The target is the bacterial cell shape determination protein CcmA. The binder is a 64-residue minibinder.

Target sequence: MFSKSSKSQRPVSPASATGAKKTPFSLIGGDVSITGDLSASVDLHIDGRIEGDITCAALVQGPDSHIMGHVIASSARLAGLVDGSITAEELTVESSARITGDVTYRRISIEPGSRIDGRLTHRDGEETPAAELKLITSDGAA

Starting binder sequence: SSSRARYKIIIVATLEEFERKREEYGLDDVEEVGDALVAKSPNIVLIYPKGEGSVAKALAEAAR

Modelled complex:
């Protein structure tokens, strides 16, 4: 219904296209604290504190955000504190992210400086022991 | 410790999803908050934002 098939070209540089056309997103600002379950079929940008389960299509977490609970998304870009579990098809763990708990993914990108304390499980037709992947973020130098 | 109210917050992308979820949960109380539609009950908040942007206003009104 909402898709009028006006196939505009994808922006070549998404980082610079704050006004670029893409799926709508909803911002949950840093002064928001939610206790309970959050379900969204829109893209979510979360700067606030969530205590509970989150289910959405695309999640972007800000560096000052704290999520405690189970996160299920098709796509997740994490920059803050996550305490619990994450299941995502495509997961990007940014340099400032601190994740404690189990992570299940099909594709993962881990930036230097991030920390993941927990079990990582790859779910693309094969089971990958989490211990093998965990070493990627062994805090860089130390 | 969870002394806060337990909410089920549902944010949908289209009016069709909004109507479907509203019927699914039996939500009668529909308001317009800015550009968003909000339907709520004591423990459920359903939001259709209609566009991009912050949903903080819709969340704040739903908590009233």
């Amino acid at each position: 219904m909402f898709s009028k098939s006006s196939k505009s070209q994808r922006p070549v540089s998404p980082a610079s296209a704050t006004g670029a056309k893409k799926t709508p997103f909803s911002l949950i600002g840093g002064d928001v604290s939610i206790t309970g379950d959050l379900s969204a079929s829109v893209d979510l940008h979360i700067d606030g504190r969530i205590e509970g389960d989150i289910t959405c299509a695309a999640l972007v977490q800000g560096p000052d955000s704290h999520i405690m609970g189970h996160v299920i998304a098709s796509s997740a870009r994490l920059a803050g504190l996550v305490d619990g579990s994450i299941t995502a098809e495509e997961l990007t763990v940014e340099s400032s992210a601190r994740i404690t708990g189990d992570v299940t993914y099909r594709r993962i990108s881990i930036e230097p400086g991030s920390r993941i304390d927990g079990r990582l499980t790859h779910r693309d037709g094969e089971e990958t022991p989490a211990a093998e992947l965990k070493l990627i973020t062994s805090d860089g130098a130390a | 410790s969870s002394s806060r109210a337990r909410y089920k917050i549902i944010i949908v992308a289209t009016l069709e999803e909004f109507e479907r979820k509203r019927e699914e949960y039996g939500l009668d109380d529909v308001e317009e908050v800015g550009d968003a539609l909000v339907a709520k009950s004591p423990n459920i908040v359903l939001i259709y934002p209609k566009g991009e942007g912050s949903v903080a206003k819709a969340l704040a009104e739903a908590a009233r």

The site is a stretch of short strands and loops, centred on target residues Pro24 to Val42. The binder's first strand pairs with target Asp37, Ser39 and Ser41 through backbone hydrogen bonds, and the loop before its second helix pairs with target Phe25 and Leu27.

All structures and binding outcomes here come from computer prediction, not measurement. Each variant is built on and compared with the working design, the best one so far.

## Variant 1: position 63

With glutamine in place of Ala63, predicted affinity is about the same. The alanine, in the binder's second helix, has no steady target contact. Glutamine reaches the backbone of target Ser33 with a hydrogen bond, but this brings no clear gain, and the change is not kept.

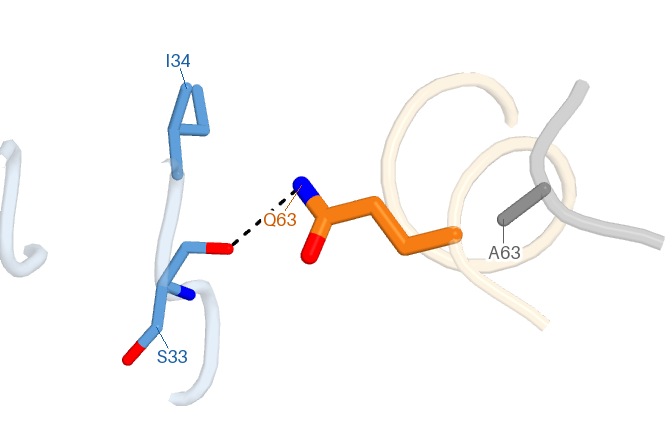
Glutamine in place of Ala63 near target Ser33 and Ile34, with the old side chain gray, the new one orange and target residues blue. Dashes in these pictures mark polar contacts in a single prediction; the text follows the consensus of the predictions, so the two can differ.

## Variant 2: positions 13 and 59

Phenylalanine in place of Ala13 and methionine in place of Leu59 make the modelled interface deteriorate sharply. Originally, the backbone of loop residue Ala13 hydrogen-bonds to target Ser41, and helical Leu59 rests against target Ile34. The variant has no reliable placement, so crowding by the ring and a poorer methionine fit both remain possible.

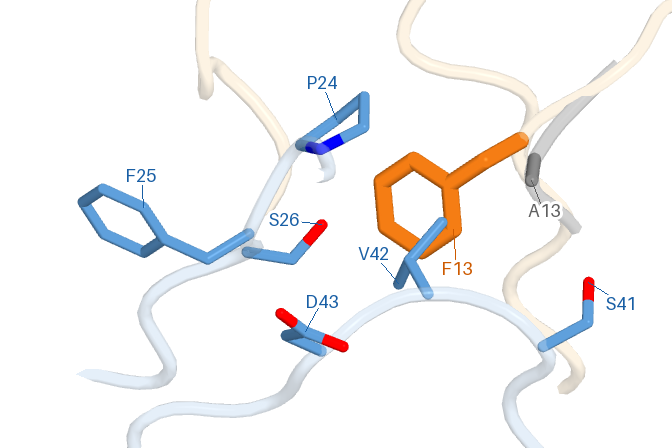
Phenylalanine in place of Ala13, overlaid on the earlier pose, near target Pro24, Ser41 and Val42.

## Variant 3: position 54

Glutamate in place of Ser54 scores level with the working design. The serine, in a binder loop, sits against target Leu27, whereas glutamate only grazes it. That side-chain contact seems to matter little, and serine stays.

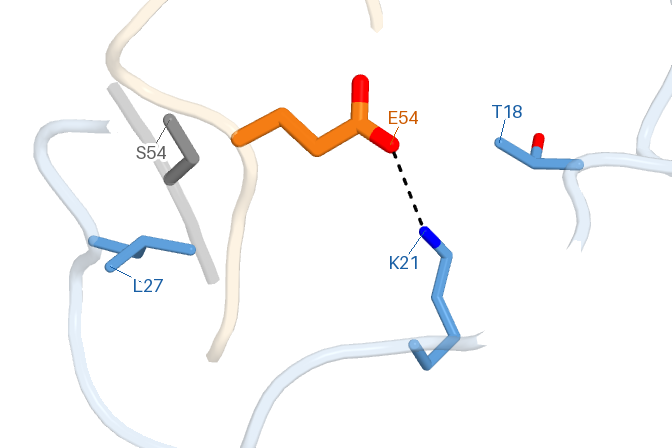
Glutamate in place of Ser54 near target Thr18, Lys21 and Leu27, with the old binder overlaid on the new pose.

## Variant 4: position 6

Glycine in place of Arg6 leaves the modelled interface essentially unchanged. Either residue, in the loop before the binder's first strand, merely brushes target Thr35. The arginine side chain apparently contributes little, though the working design retains it.

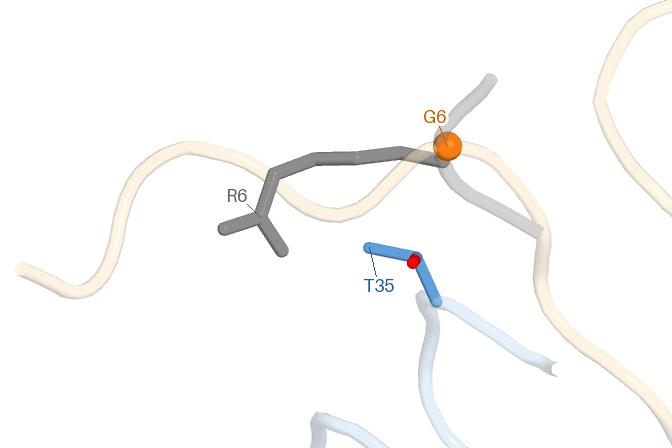
Glycine in place of Arg6 beside target Thr35.

## Variant 5: position 8

Asparagine in place of Lys8 is predicted to diminish binding. The lysine, in the first strand, makes only marginal contact with target Asp37, and the variant's position on the target is uncertain. So faint a contact hardly explains the loss; asparagine may suit a strand less well, or the positive charge may help near the aspartate.

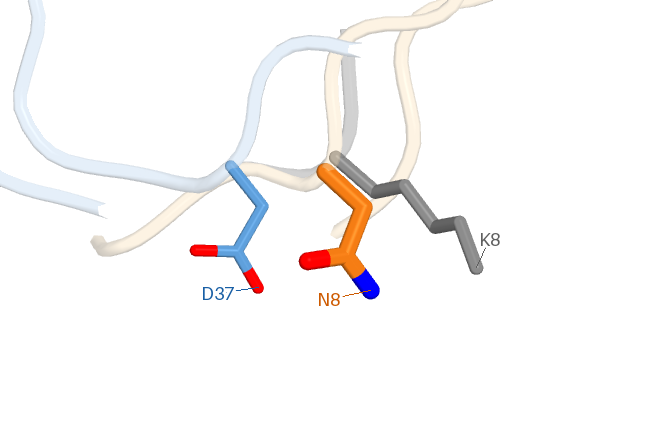
Asparagine in place of Lys8 beside target Asp37.

## Variant 6: positions 9 and 55

Predicted affinity falls steeply with serine in place of Ile9 and aspartate in place of Val55. In the first strand, Ile9 nestles against target Ile34 and Leu38 while its backbone pairs with target Asp37 and Ser39. Loop residue Val55 lies against target Ser26 and pairs with target Leu27. No dependable pose remains. Both changes strip nonpolar surface from a paired segment, and their effects cannot be separated.

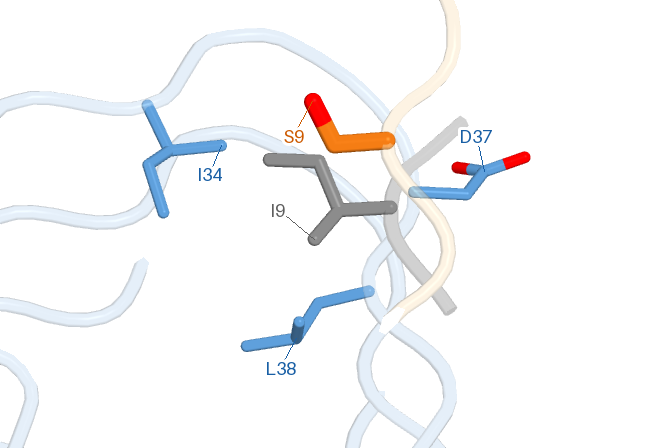
Serine in place of Ile9, overlaid on the earlier pose, near target Ile34, Asp37 and Leu38.

## Variant 7: position 9

Arginine in place of Ile9 scores far below the working design. The isoleucine's packing against target Ile34 and Leu38 gives way to an unsettled complex. A long, charged side chain is probably costly to bury against these hydrophobic residues.

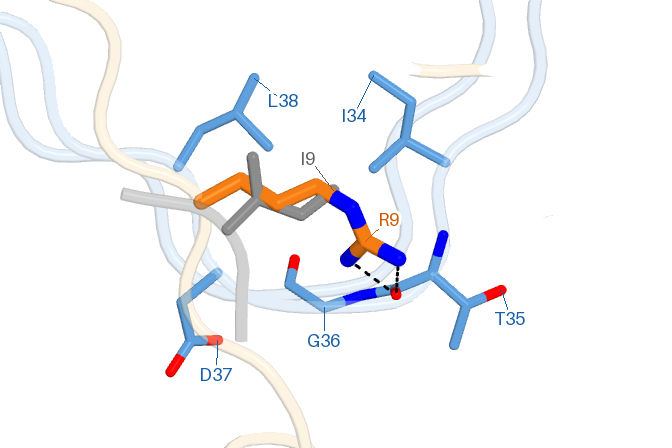
Arginine in place of Ile9 beside target residues Ile34 to Leu38.

## Variant 8: position 11

With valine in place of Ile11, predicted affinity falls. This first-strand isoleucine fits against target Leu38, Ala40 and Val42, and its backbone pairs with target Ser39 and Ser41. The variant cannot be placed with confidence. Valine is also hydrophobic and suits strands, but is one carbon smaller and may underfill the patch.

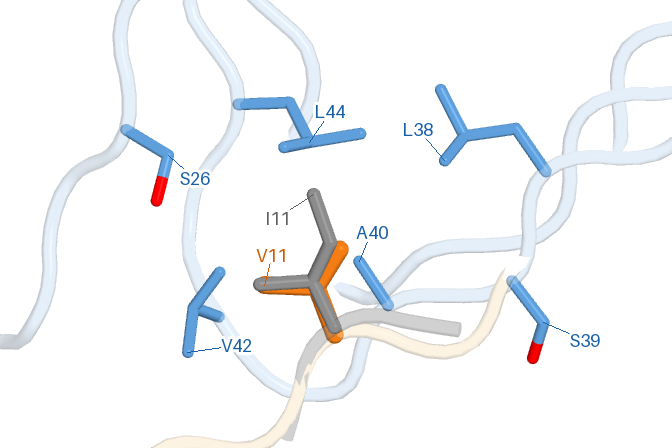
Valine in place of Ile11 near target Leu38, Ala40 and Val42.

## Variant 9: position 9

Glutamate in place of Ile9 is predicted to diminish binding greatly. Where isoleucine meets target Ile34 and Leu38, glutamate yields no trustworthy arrangement. Since either charge fares badly, the likely need here is a nonpolar side chain, which also fits the result with serine.

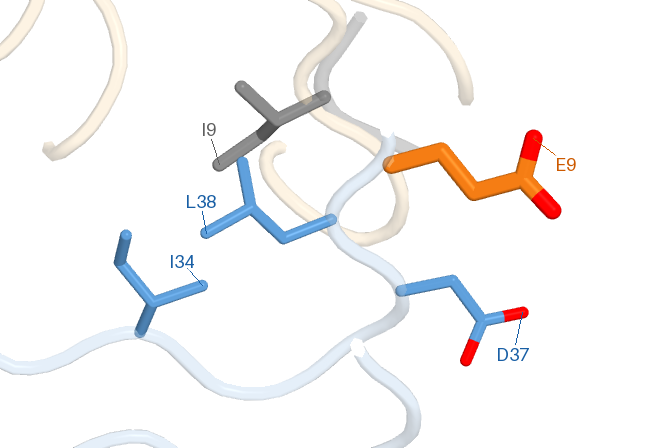
Glutamate in place of Ile9, overlaid on the earlier pose, near target Ile34, Asp37 and Leu38.

## Variant 10: position 59

The modelled interface deteriorates with glycine in place of Leu59. The leucine covers target Ile34 from the second helix, and without it the binding mode is uncertain. Glycine removes that hydrophobic contact and may also loosen the helix.

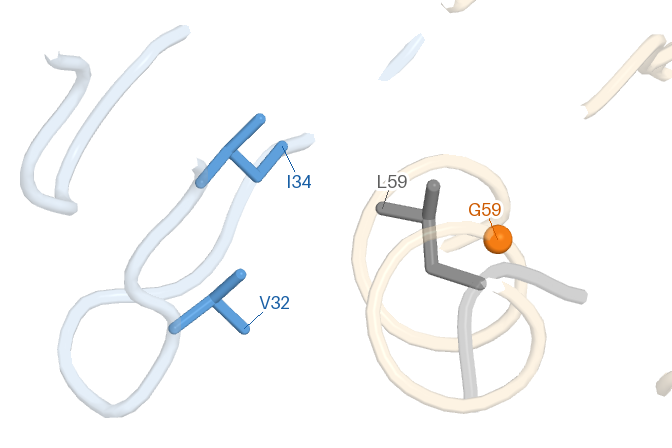
Glycine in place of Leu59 near target Val32 and Ile34.

## Variant 11: positions 8 and 13

Histidine in place of Lys8, together with leucine in place of Ala13, scores well below the working design, by a large margin. Lys8 skims target Asp37 and the Ala13 backbone bonds to target Ser41, but the variant's contacts cannot be read reliably. Both variants that enlarge Ala13 fare very poorly, hinting at limited room, though each includes another change.

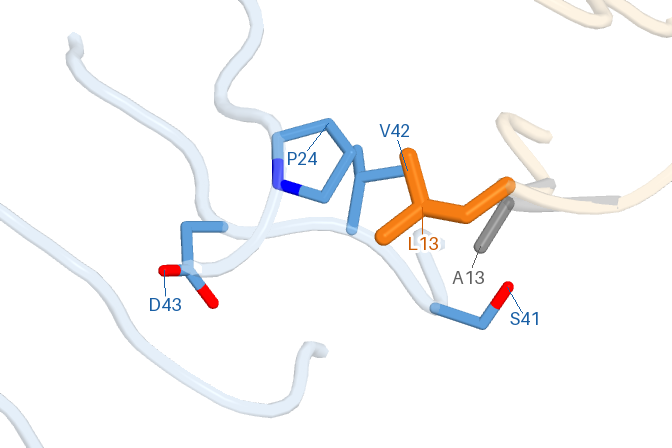
Leucine in place of Ala13, overlaid on the earlier pose, near target Pro24, Ser41 and Val42.

## Variant 12: position 6

Tryptophan in place of Arg6 is predicted to boost binding. Whereas arginine scarcely reaches target Thr35, tryptophan lies across target Thr35, Gly36, Asp37, Glu51 and Gly52 and hydrogen-bonds to that aspartate. The target's glycines probably leave a flat surface that suits a broad ring, which neither arginine nor glycine provides. This variant becomes the working design.

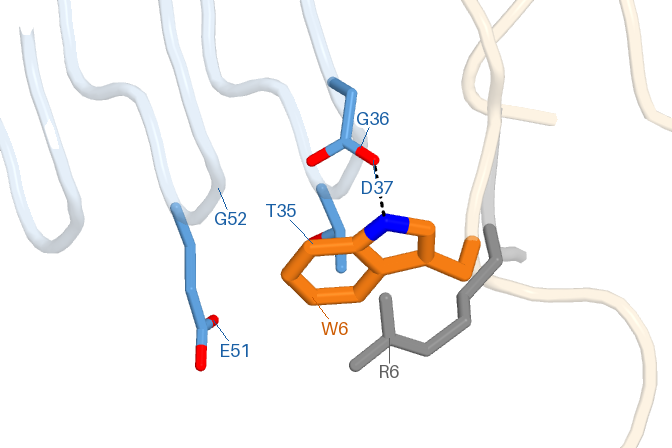
Tryptophan in place of Arg6 near target Thr35, Gly36, Asp37, Glu51 and Gly52.

## Variant 13: position 56

With serine in place of Ala56, predicted affinity rises sharply. The alanine, at the start of the second helix, has only glancing contact with target Leu27 and Val32. Serine hydrogen-bonds to the backbone of target Gly29, plausibly anchoring the helix to that loop with little added bulk. The change is carried forward.

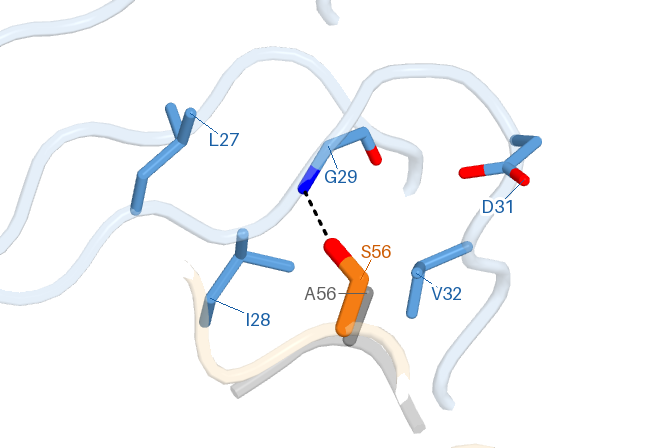
Serine in place of Ala56 near target Leu27, Gly29 and Val32.

## Variant 14: positions 11 and 52

Phenylalanine in place of Ile11 and aspartate in place of Glu52 score below the working design. Phenylalanine keeps the backbone pairing and the packing on target Leu38 and Ala40, but trades target Val42 for Leu44. In the binder's loop, glutamate touches target Pro24 and Phe25; aspartate leaves the proline, stays against the phenylalanine and hydrogen-bonds to its backbone. Binder Ser54 also loses a hydrogen bond to the backbone of target Leu27. Either change could be responsible, and neither is kept.

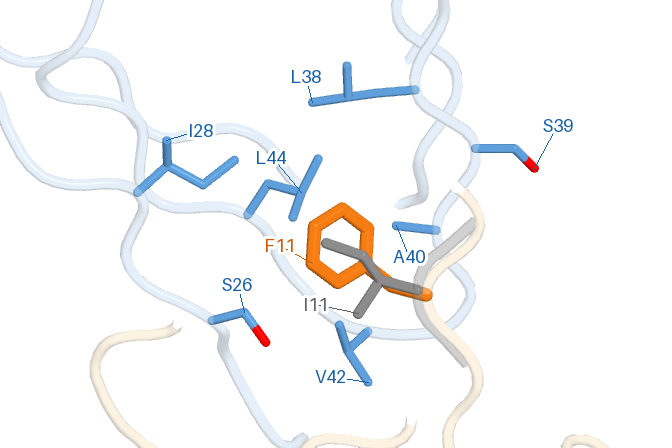
Phenylalanine in place of Ile11 near target Leu38, Ala40, Val42 and Leu44.

## Variant 15: positions 4 and 17

Given glutamate in place of Arg4 and histidine in place of Glu17, the modelled interface deteriorates. Loop residue Arg4 lightly touches target Thr35, and Glu17, in the first helix, hydrogen-bonds to target Ser41. Neither replacement holds a target contact. The lost hydrogen bond is a plausible cause, but the charge reversal at position 4 cannot be excluded.

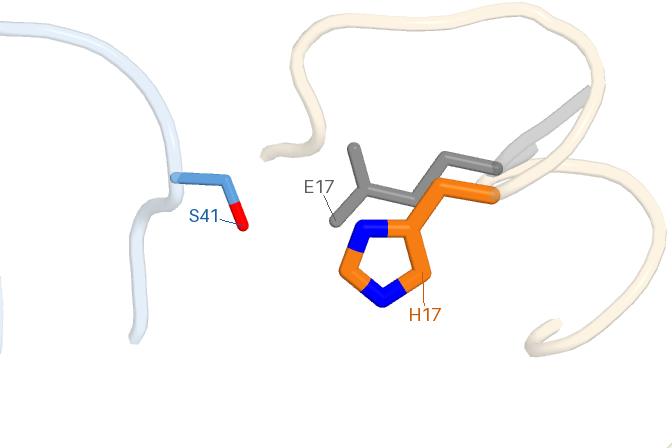
Histidine in place of Glu17 beside target Ser41.

## Variant 16: positions 60 and 63

The modelled interface improves with arginine in place of Ala60 and glutamine in place of Ala63. Neither second-helix alanine steadily engages the target. Arginine packs against target Asp31 and forms a salt bridge with it, while glutamine bonds to the backbone of target Ser33 and leans on target Ile34. Glutamine alone was neutral, which points toward arginine or the combination, although that test used the starting design. Both changes join the working design.

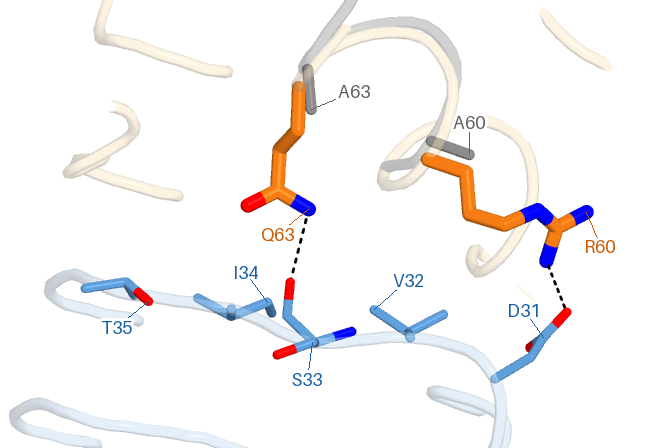
Arginine in place of Ala60 and glutamine in place of Ala63 along target residues Asp31 to Thr35.

## Variant 17: positions 10 and 60

Methionine in place of Ile10 and asparagine in place of Arg60 score above the working design. In the first strand, methionine is as peripheral to target Ser39 as isoleucine was. Asparagine exchanges the salt bridge to target Asp31 for a hydrogen bond, so a positive charge seems dispensable there. The contacts do not show which change brings the gain. Both are kept.

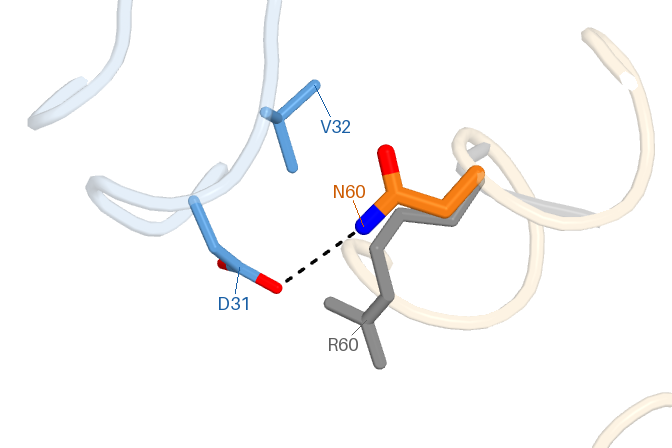
Asparagine in place of Arg60 near target Asp31 and Val32.

## The resulting design

Variant 17 is the best overall. It carries Trp6, Met10, Ser56, Asn60 and Gln63, has a confidently modelled interface, and scores far above the starting design.

Final binder sequence: SSSRAWYKIMIVATLEEFERKREEYGLDDVEEVGDALVAKSPNIVLIYPKGEGSVSKALNEAQR

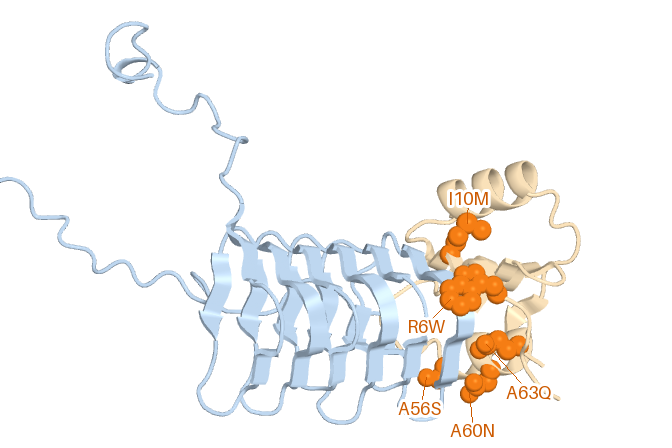
The final complex, with the target pale blue, the binder pale orange and side chains that differ from the start as orange spheres.

## What the target wants

The predictions favor a binder that pairs its backbone with two target segments, Thr35 to Ser41 and Phe25 to Leu27, and covers the hydrophobic residues alongside. Binder Ile9 serves target Ile34 and Leu38, binder Ile11 serves target Leu38, Ala40 and Val42, and binder Leu59 serves target Ile28, Val32 and Ile34.

Around this core, the clearest predicted gains come from a broad aromatic ring at binder position 6, over target Gly36, and a small hydrogen-bond donor at position 56, facing target Gly29. Polar side chains at positions 60 and 63, reaching target Asp31 and the backbone of target Ser33, are favored on less direct evidence.

The predictions argue against charge at binder position 9, smaller side chains at 11 or 59, and asparagine at 8. More tentatively, since these changes were tested only in pairs, they discourage bulk at 11 or 13, aspartate at 52 or 55, and giving up the hydrogen bond from binder Glu17 to target Ser41.